A nanobody against a Rieske domain-containing protein

The target, a Rieske domain-containing protein from Euryarchaeota: MSFVEVAKMDEVPEGSMKHVEEGDTEILLVNVEGKIYAVSDRCGHMNARLSMGRLQGTTVICPLHASQFDVTTGKNIKEPVLTSIPGEEKVPALKKYSERLEKIIAPVKTYDLPTFQVKIEGENILVNIH

The starting nanobody, numbered sequentially like the target: QVQLVESGGGSVQAGGSLRLSCAASGNDGFISYAGWFRQAPGKEREGVAALLVAFGSTYYADSVKGRFTVSLDNAKNTVYLQMNSLKPEDTALYYCAAQVIVRDPVTGDWNPYGYWGQGTQVTVSA

The predicted pose of the binder on its target:
Amino acid sequence: MSFVEVAKMDEVPEGSMKHVEEGDTEILLVNVEGKIYAVSDRCGHMNARLSMGRLQGTTVICPLHASQFDVTTGKNIKEPVLTSIPGEEKVPALKKYSERLEKIIAPVKTYDLPTFQVKIEGENILVNIH
Amino acid sequence: QVQLVESGGGSVQAGGSLRLSCAASGNDGFISYAGWFRQAPGKEREGVAALLVAFGSTYYADSVKGRFTVSLDNAKNTVYLQMNSLKPEDTALYYCAAQVIVRDPVTGDWNPYGYWGQGTQVTVSA
């Protein structure tokens, strides 16, 4: 059986998003104008939880480096923006660490999000994770 | 432009509690990660607690572990520092620092920026 219930419609009001899990799969449900979309809740850059970010229309903004994804397709539509860690200018050791980390992170590719099929049965939101 | 507004400082007897708040004011912004720092007179500024929102991870300096708790109210864009079992050595000026992901009102682009609060004084009497 491929489709499983993960939430109720009233748990995901229009313009909102919700983290749900099925087994080991972390799913972001997004309600755009009454339609539910399902994508991976793990950012395609460094696996940050997208549910902790912001939704603007069909775009989710990742809370780590502000990469952006179209939730209707899973496509990465804006690359991450790398910046300095707050407070590093006050702590020399942190500044050195931050500079090294930026060099390590800079070549990391951002991938499109996996998407999942969604079915609505009454007030139930069902997702096919396979 | 985003501003970090701190509150909750004050004077308390040893063993008491205080709750500091750090609100990120500014439309279309949200906190990516935040930290609390403190500076006592004649000392360097030191990290006290931090929260990385993207992973739900927290960090505490050894001197405050078990007594202080950092948390986030995402709806209010506000980071808190709950300080329990306060000691005279906790006396310091406390600063919030945060990375906030902000939408540029002209371009519509979202970018992360770092900010500091003005500091709030915590004084713990013996």
């Amino acid at each position: 059986m491929s489709f499983v219930e993960v939430a109720k419609m009233d748990e995901v009001p229009e313009g909102s998003m919700k983290h749900v899990e099925e087994g080991d799969t972390e799913i972001l449900l997004v309600n755009v104008e009454g339609k539910i979309y399902a994508v991976s809740d793990r950012c395609g850059h460094m696996n940050a939880r997208l549910s902790m970010g912001r939704l603007q229309g069909t775009t989710v903004i990742c809370p780590l480096h502000a990469s952006q994804f179209d939730v209707t397709t899973g496509k990465n539509i804006k690359e991450p923006v790398l910046t300095s860690i707050p407070g590093e200018e006050k702590v020399p050791a942190l500044k050195k660490y931050s500079e090294r980390l930026e060099k390590i992170i800079a070549p990391v590719k951002t991938y499109d999000l996996p998407t999942f099929q969604v079915k609505i049965e009454g007030e139930n939101i069902l997702v096919n994770i396979h | 432009q985003v501003q970090l507004v701190e509150s909750g400082g004050g004077s308390v007897q040893a063993g008491g509690s205080l709750r500091l708040s750090c609100a990120a004011s500014g439309n279309d912004g949200f906190i990516s990660y935040a930290g609390w720092f403190r500076q006592a007179p004649g000392k360097e500024r030191e990290g006290v607690a931090a929260l990385l929102v993207a992973f739900g991870s927290t960090y505490y300096a050894d001197s405050v572990k078990g007594r202080f708790t950092v948390s986030l109210d995402n709806a209010k864009n506000t980071v808190y520092l709950q300080m329990n079992s306060l000691k005279p050595e906790d006396t310091a000026l406390y600063y919030c620092a945060a990375q906030v992901i902000v939408r540029d009102p002209v371009t519509g682009d979202w970018n992360p920026y770092g900010y500091w609060g003005q500091g709030t004084q915590v004084t713990v009497s013996a």

All structures and binding effects here are computational predictions, with no experimental measurements behind them.

Round 1. Q: With the binder replacements F to E at position 30 (CDR1), A to V at position 98 and W to S at position 110 (both CDR3), is binding tightened or loosened? A: Greatly loosened, the prediction suggests. F30 lies against target G53, R54, I61 and P63, W110 touches target I61 and hydrogen-bonds to Q56, and A98 grazes target P86. The variant has no reliable pose. Losing both rings around target I61 may matter, though no replacement is isolated. The start remains the working design.

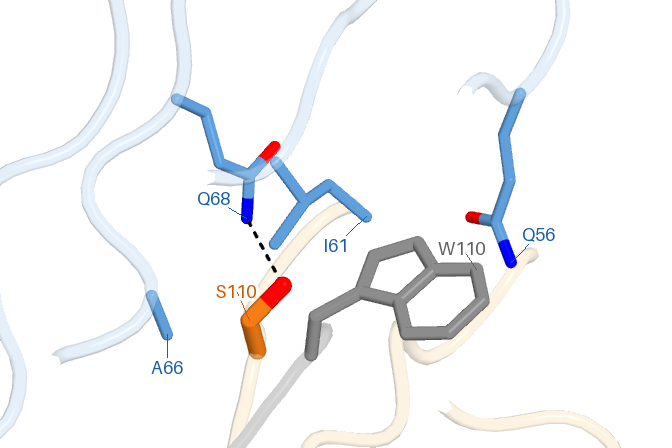
W to S at position 110 near target Q56 and I61, with the old side chain gray, the new one orange and target residues blue. Dashes in these pictures mark polar contacts in a single prediction; the text counts only contacts that most of the models share.

Round 2. Q: Does I to F at position 101, in CDR3, improve, impair or maintain binding? A: It likely impairs it severely. I101 rests against target P63 and A66, whereas the variant cannot be placed with confidence. Both side chains are hydrophobic, so shape may be the difficulty.

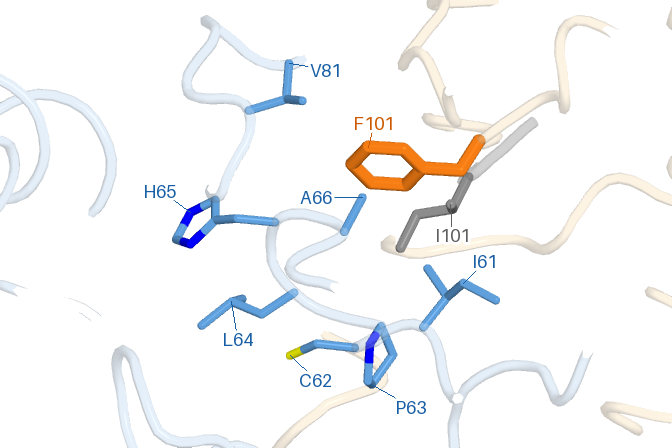
I to F at position 101, near target P63 and A66.

Round 3. Q: True or false: A to L at position 54, in CDR2, makes a weaker binder. A: True, it is predicted to be weaker. A54 touches target A48, P63 and L64 and makes a backbone hydrogen bond with R49. Leucine reaches target M52 but loses A48 and that bond, while binder F55 leaves target N47 and A48. Despite gains elsewhere, the added bulk seems to dislodge the loop.

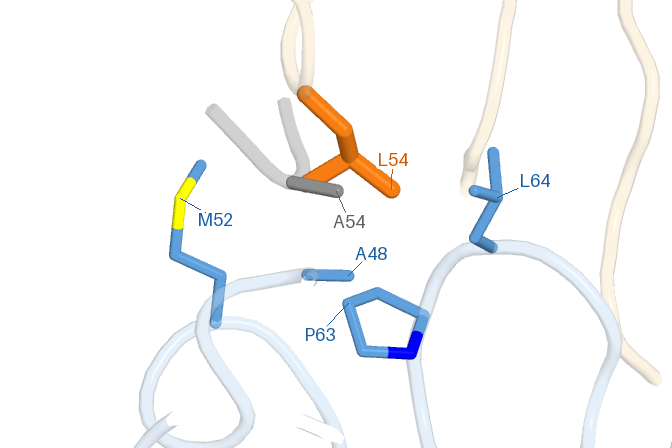
A to L at position 54, near target A48, M52, P63 and L64.

Round 4. Q: Should I to M at position 101 bind worse than the working design? A: Yes, much worse by prediction. No dependable pose replaces the isoleucine's contacts with target P63 and A66. Since flexible methionine and rigid phenylalanine both fare badly, this spot probably prefers a compact, branched side chain.

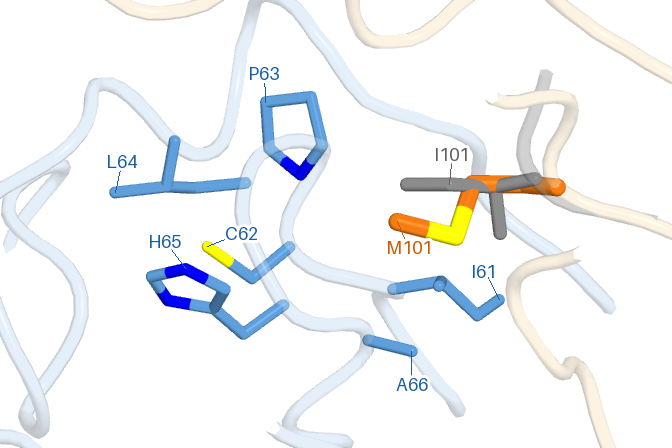
I to M at position 101, near target P63 and A66.

Round 5. Q: With S to D at position 32, in CDR1, is binding tightened or loosened? A: Sharply loosened, as modelled. S32 hydrogen-bonds to the backbone of target P63 and L64, and the variant finds no convincing placement. A negative charge may be unwelcome beside backbone oxygens and nonpolar side chains.

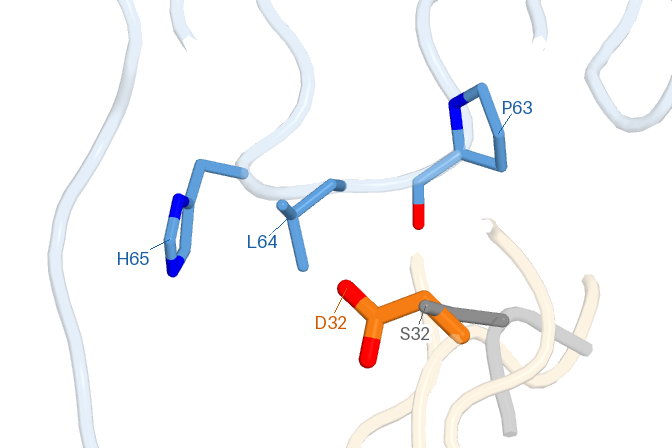
S to D at position 32, near target P63, L64 and H65.

Round 6. Q: Do S to M at position 32, D to W at position 109 and P to L at position 112 (the latter two in CDR3) improve, impair or maintain binding? A: They likely impair it greatly. Besides the S32 hydrogen bonding, they remove D109's salt bridge to target K78 and the proline resting on target V81 and T83. The new pose is too uncertain to apportion blame.

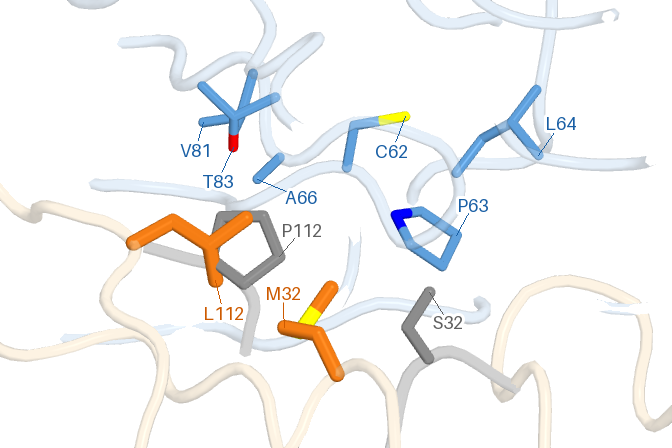
P to L at position 112 and S to M at position 32, near target P63, L64, V81 and T83.

Round 7. Q: True or false: F to L at position 30, Y to F at position 33 (CDR1) and D to G at position 109 weaken binding. A: True, weaker binding is expected. F30's ring beside target I61 and P63 goes, as does the salt bridge to target K78, and Y33, next to target I85 and P86, loses its hydroxyl. Without a trustworthy pose, the cause stays open.

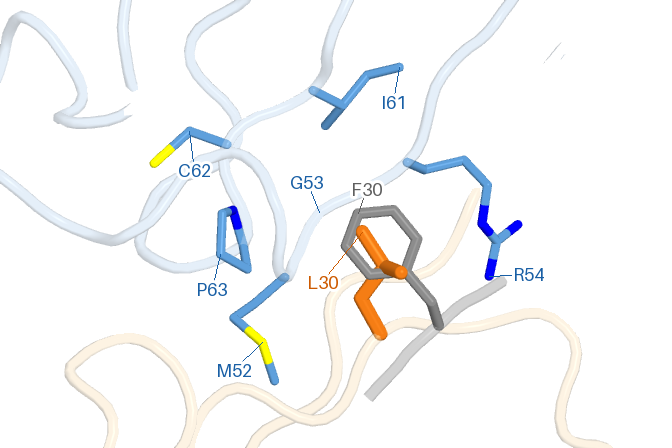
F to L at position 30, near target R54, I61 and P63.

Round 8. Q: Should S to L at position 32, L to F at position 52 (CDR2) and R to W at position 103 (CDR3) bind worse than the working design? A: No, the variant is predicted to bind better. The pose shifts. Where L52 only brushed target L64, F52 meets target I85, L94, Y97, S98 and L101, a mostly hydrophobic surface suited to a ring. L32 trades the serine's hydrogen bonding for contact with target V81, and W103 adds target T59 to Q56. Credit cannot be divided, and all three enter the working design.

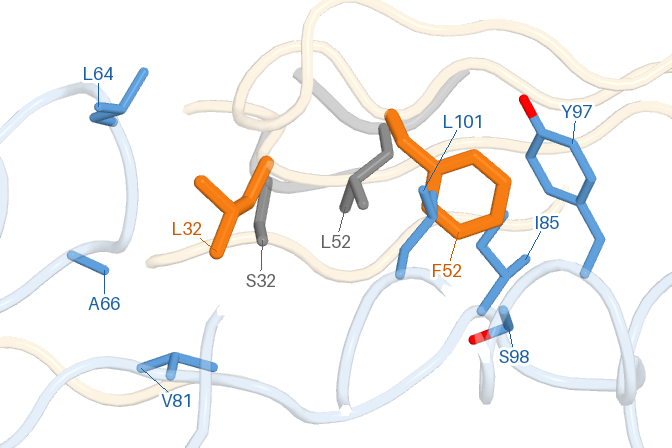
L to F at position 52 and S to L at position 32, with the old binder laid onto the new pose, near target V81, I85, Y97 and L101.

Round 9. Q: With G to Y at position 29, in CDR1, is binding tightened or loosened? A: Much loosened, by the look of the model. The backbone hydrogen bond to target R54 survives, but binder A54 leaves target H65, and binder T58 and Y59 leave target Y97. Local contacts do not explain this; perhaps the loop needs glycine's backbone freedom.

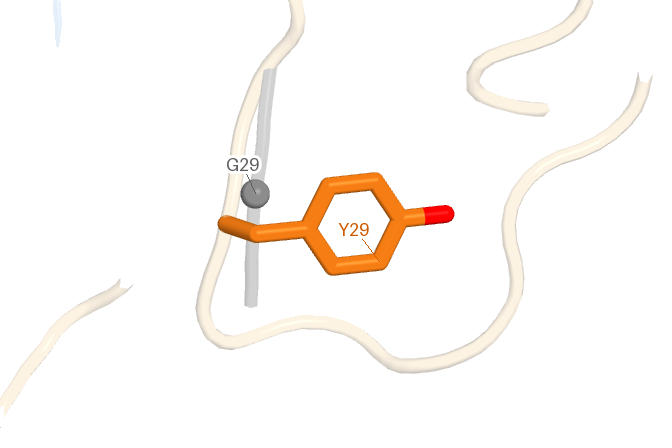
G to Y at position 29, with no target residue close enough to draw.

Round 10. Q: Do A to I at position 50 (CDR2), F to Y at position 52 and D to Q at position 109 improve, impair or maintain binding? A: They likely impair it. I50 engages target I85 and L94 more fully than alanine, but Y52 loses I85, and neutral Q109 gives up the salt bridge to target K78. Either loss could outweigh the gain.

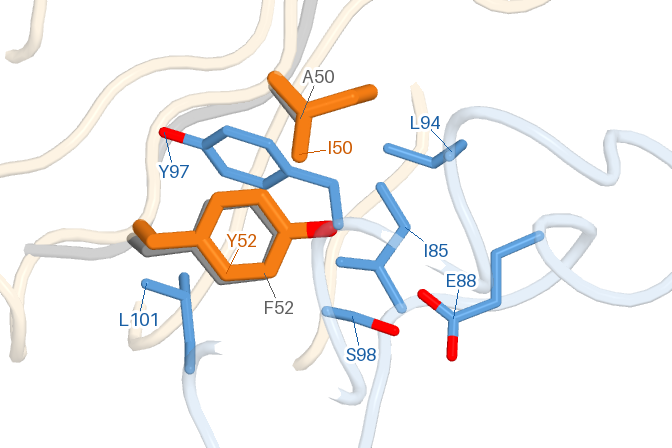
F to Y at position 52 and A to I at position 50, near target I85, L94 and Y97.

Round 11. Q: True or false: W to Q at position 103 makes a weaker binder. A: True, far weaker in the prediction. Glutamine hydrogen-bonds to target Q56 but gives up tryptophan's packing against Q56 and T59. Binder L32 also loses target V81, and binder F37 loses target I85. A broad ring seems worth more here than a polar bond.

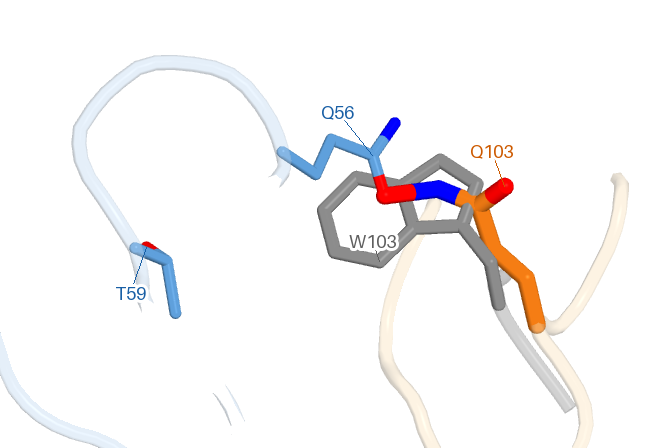
W to Q at position 103, near target Q56 and T59.

Round 12. Q: Should A to I at position 34 (CDR1), W to S at position 103 and N to W at position 111 (CDR3) bind worse than the working design? A: Yes, the computed outcome is much worse. A34 skims target I85, W103 covers target Q56 and T59, and N111 hydrogen-bonds to target K78. No credible pose emerges. Losing W103 may be enough, given round 11, but the others could contribute.

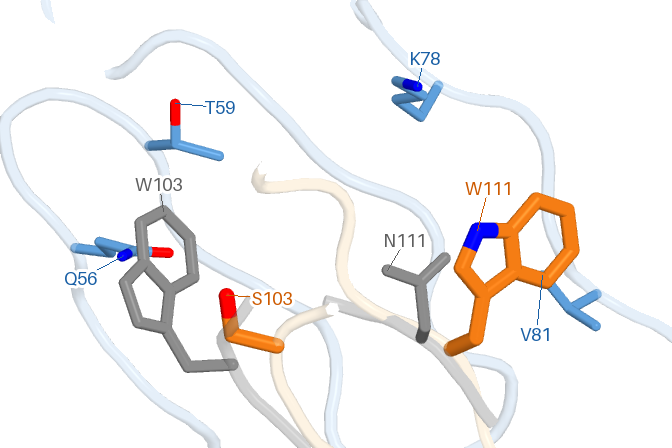
W to S at position 103 and N to W at position 111, near target Q56, T59 and K78.

Round 13. Q: With D to E at position 109, P to F at position 112 and G to L at position 114, all in CDR3, is binding tightened or loosened? A: Heavily loosened, by prediction. D109 pairs with target K78, P112 touches target V81, and G114 lies just within reach of target P86. The variant's placement is unreliable. The charge is preserved, so added bulk or an altered loop shape is a plausible cause.

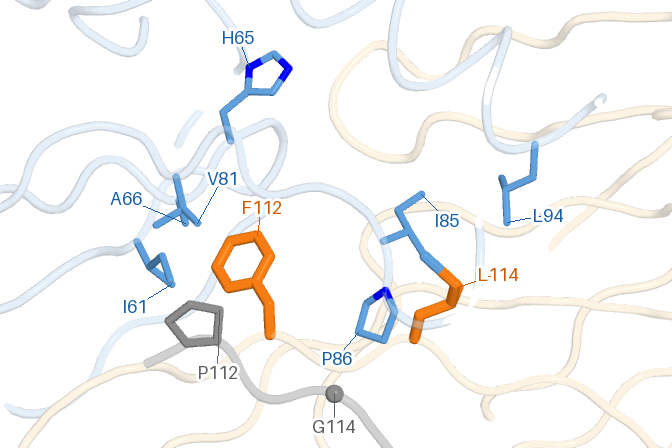
P to F at position 112 and G to L at position 114, near target V81, I85 and P86.

Round 14. Q: Does Y to G at position 33 improve, impair or maintain binding? A: It likely improves it. Y33 hydrogen-bonds to the backbone of target V81 and touches I85, while glycine hardly reaches the target. Yet binder Q99 gains a hydrogen bond to the backbone of target L82, and binder A50 and Y59 gain target L94 and V91, respectively. Although some contacts lapse, removing the ring may let its neighbors settle. G33 joins the working design.

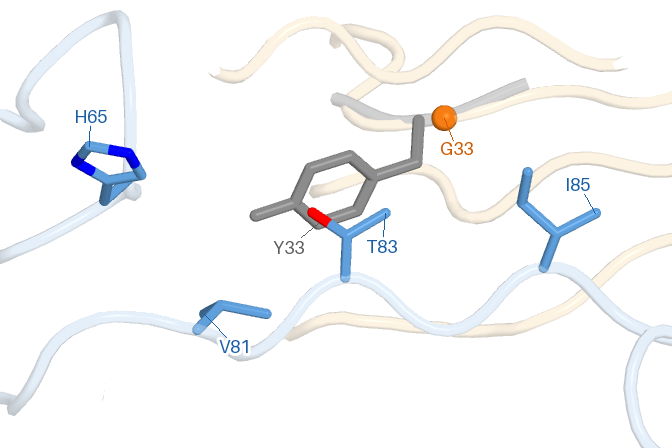
Y to G at position 33, near target V81, T83 and I85.

Round 15. Q: True or false: Y to T at position 59 (CDR2), Q to Y at position 99 and Y to M at position 115 (both CDR3) weaken binding. A: True, and the predicted drop is large. T59 keeps target L94 but loses V91 and A93. Y99 loses the glutamine's hydrogen bonds to the backbone of target L82 and S84. Position 115 stays peripheral, so the other two are likelier causes.

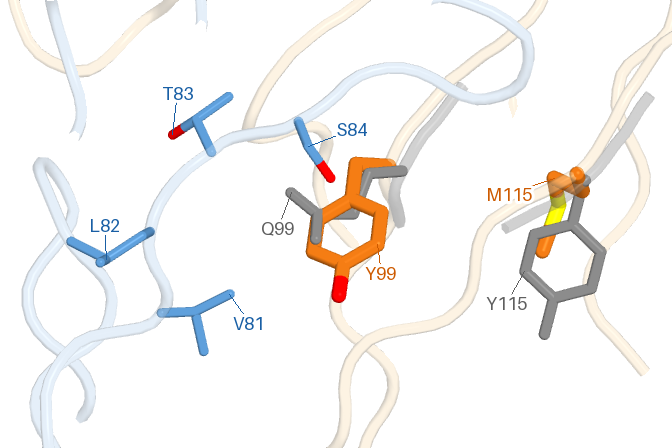
Q to Y at position 99 and Y to M at position 115, near target L82, T83 and S84.

Round 16. Q: Should A to V at position 54, Q to A at position 99 and D to N at position 109 bind worse than the working design? A: Yes, it is expected to bind worse. V54 makes fuller contact with target H65 and I105, but A99 cannot hydrogen-bond to the target backbone as glutamine does, and N109 touches target K78 without a salt bridge. The polar losses may outweigh the added packing.

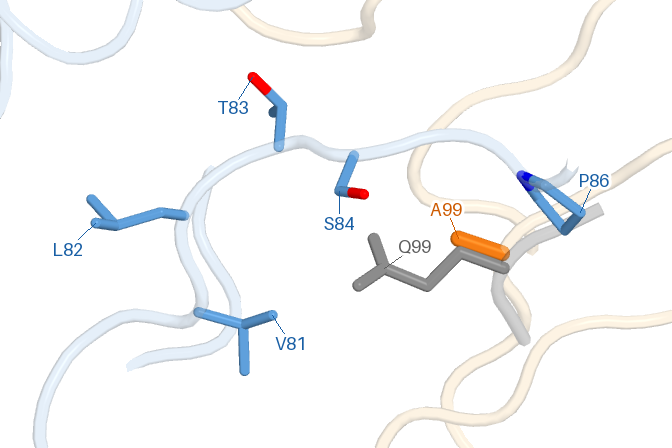
Q to A at position 99, near target L82, T83 and S84.

Round 17. Q: With G to Y at position 33, F to D at position 52 and W to R at position 103, is binding tightened or loosened? A: Greatly loosened, according to the model. Two earlier replacements are reversed, and a charge takes the place of the ring among target I85, L94, Y97 and L101. No secure pose results, and all three could contribute.

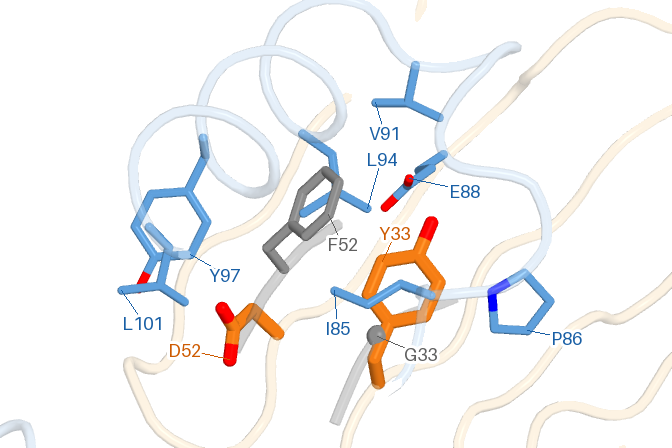
F to D at position 52 and G to Y at position 33, near target I85, L94, Y97 and L101.

Round 18. Q: Do A to G at position 54, W to Y at position 110 and N to E at position 111 improve, impair or maintain binding? A: They likely improve it. Where A54 only grazed target H65, G54 forms a backbone hydrogen bond to it. Y110 keeps the tryptophan's contacts with target R54, Q56, I61 and Q68 and adds T59. E111 turns a hydrogen bond with target K78 into a salt bridge, alongside that of binder D109. None is tested alone, and all three are kept.

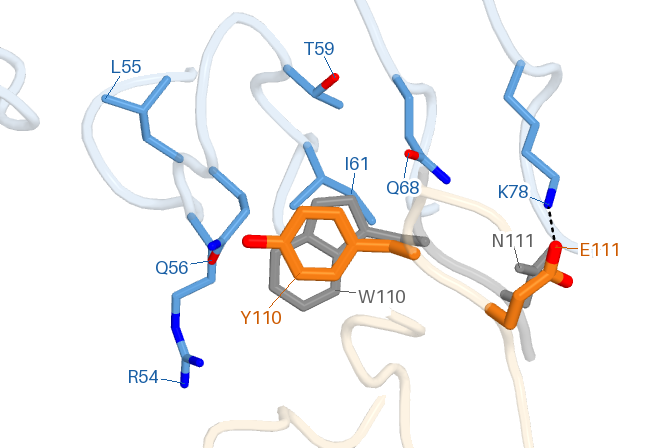
W to Y at position 110 and N to E at position 111, near target Q56, T59, I61 and K78.

The best design carries the replacements of rounds 8, 14 and 18 and is predicted to bind far better than the start, with a moderately confident interface: QVQLVESGGGSVQAGGSLRLSCAASGNDGFILGAGWFRQAPGKEREGVAALFVGFGSTYYADSVKGRFTVSLDNAKNTVYLQMNSLKPEDTALYYCAAQVIVWDPVTGDYEPYGYWGQGTQVTVSA

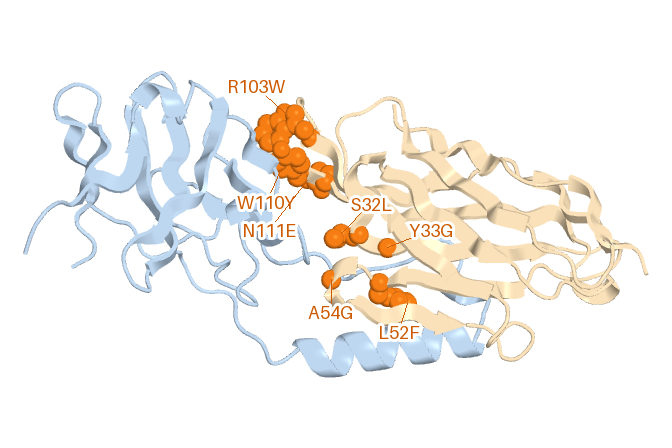
The final complex, with the target pale blue, the binder pale orange and side chains that differ from the start as orange spheres.

What does this target want? The predictions favor hydrophobic cover for its I85, L94, Y97 and L101, supplied by binder F52 with framework F37 and CDR2's F55 and Y59. They favor aromatic rings at binder positions 30, 103 and 110, across target R54, Q56, T59 and I61, with W103 best supported by a single replacement. Binder L32, I101 and P112 give nonpolar contact around target V81. Acidic side chains at binder positions 109 and 111 suit target K78, and binder Q99 suits the backbone of target L82 and S84, though this evidence comes from combined replacements.

The predictions also favor glycine at binder positions 29 and 33 and, less certainly, 54. They argue against bulk there, against charge at position 32 or 52, against shrinking W103, and against swapping I101 for phenylalanine or methionine, although the single replacements at positions 32 and 101 are tested only in the starting pose.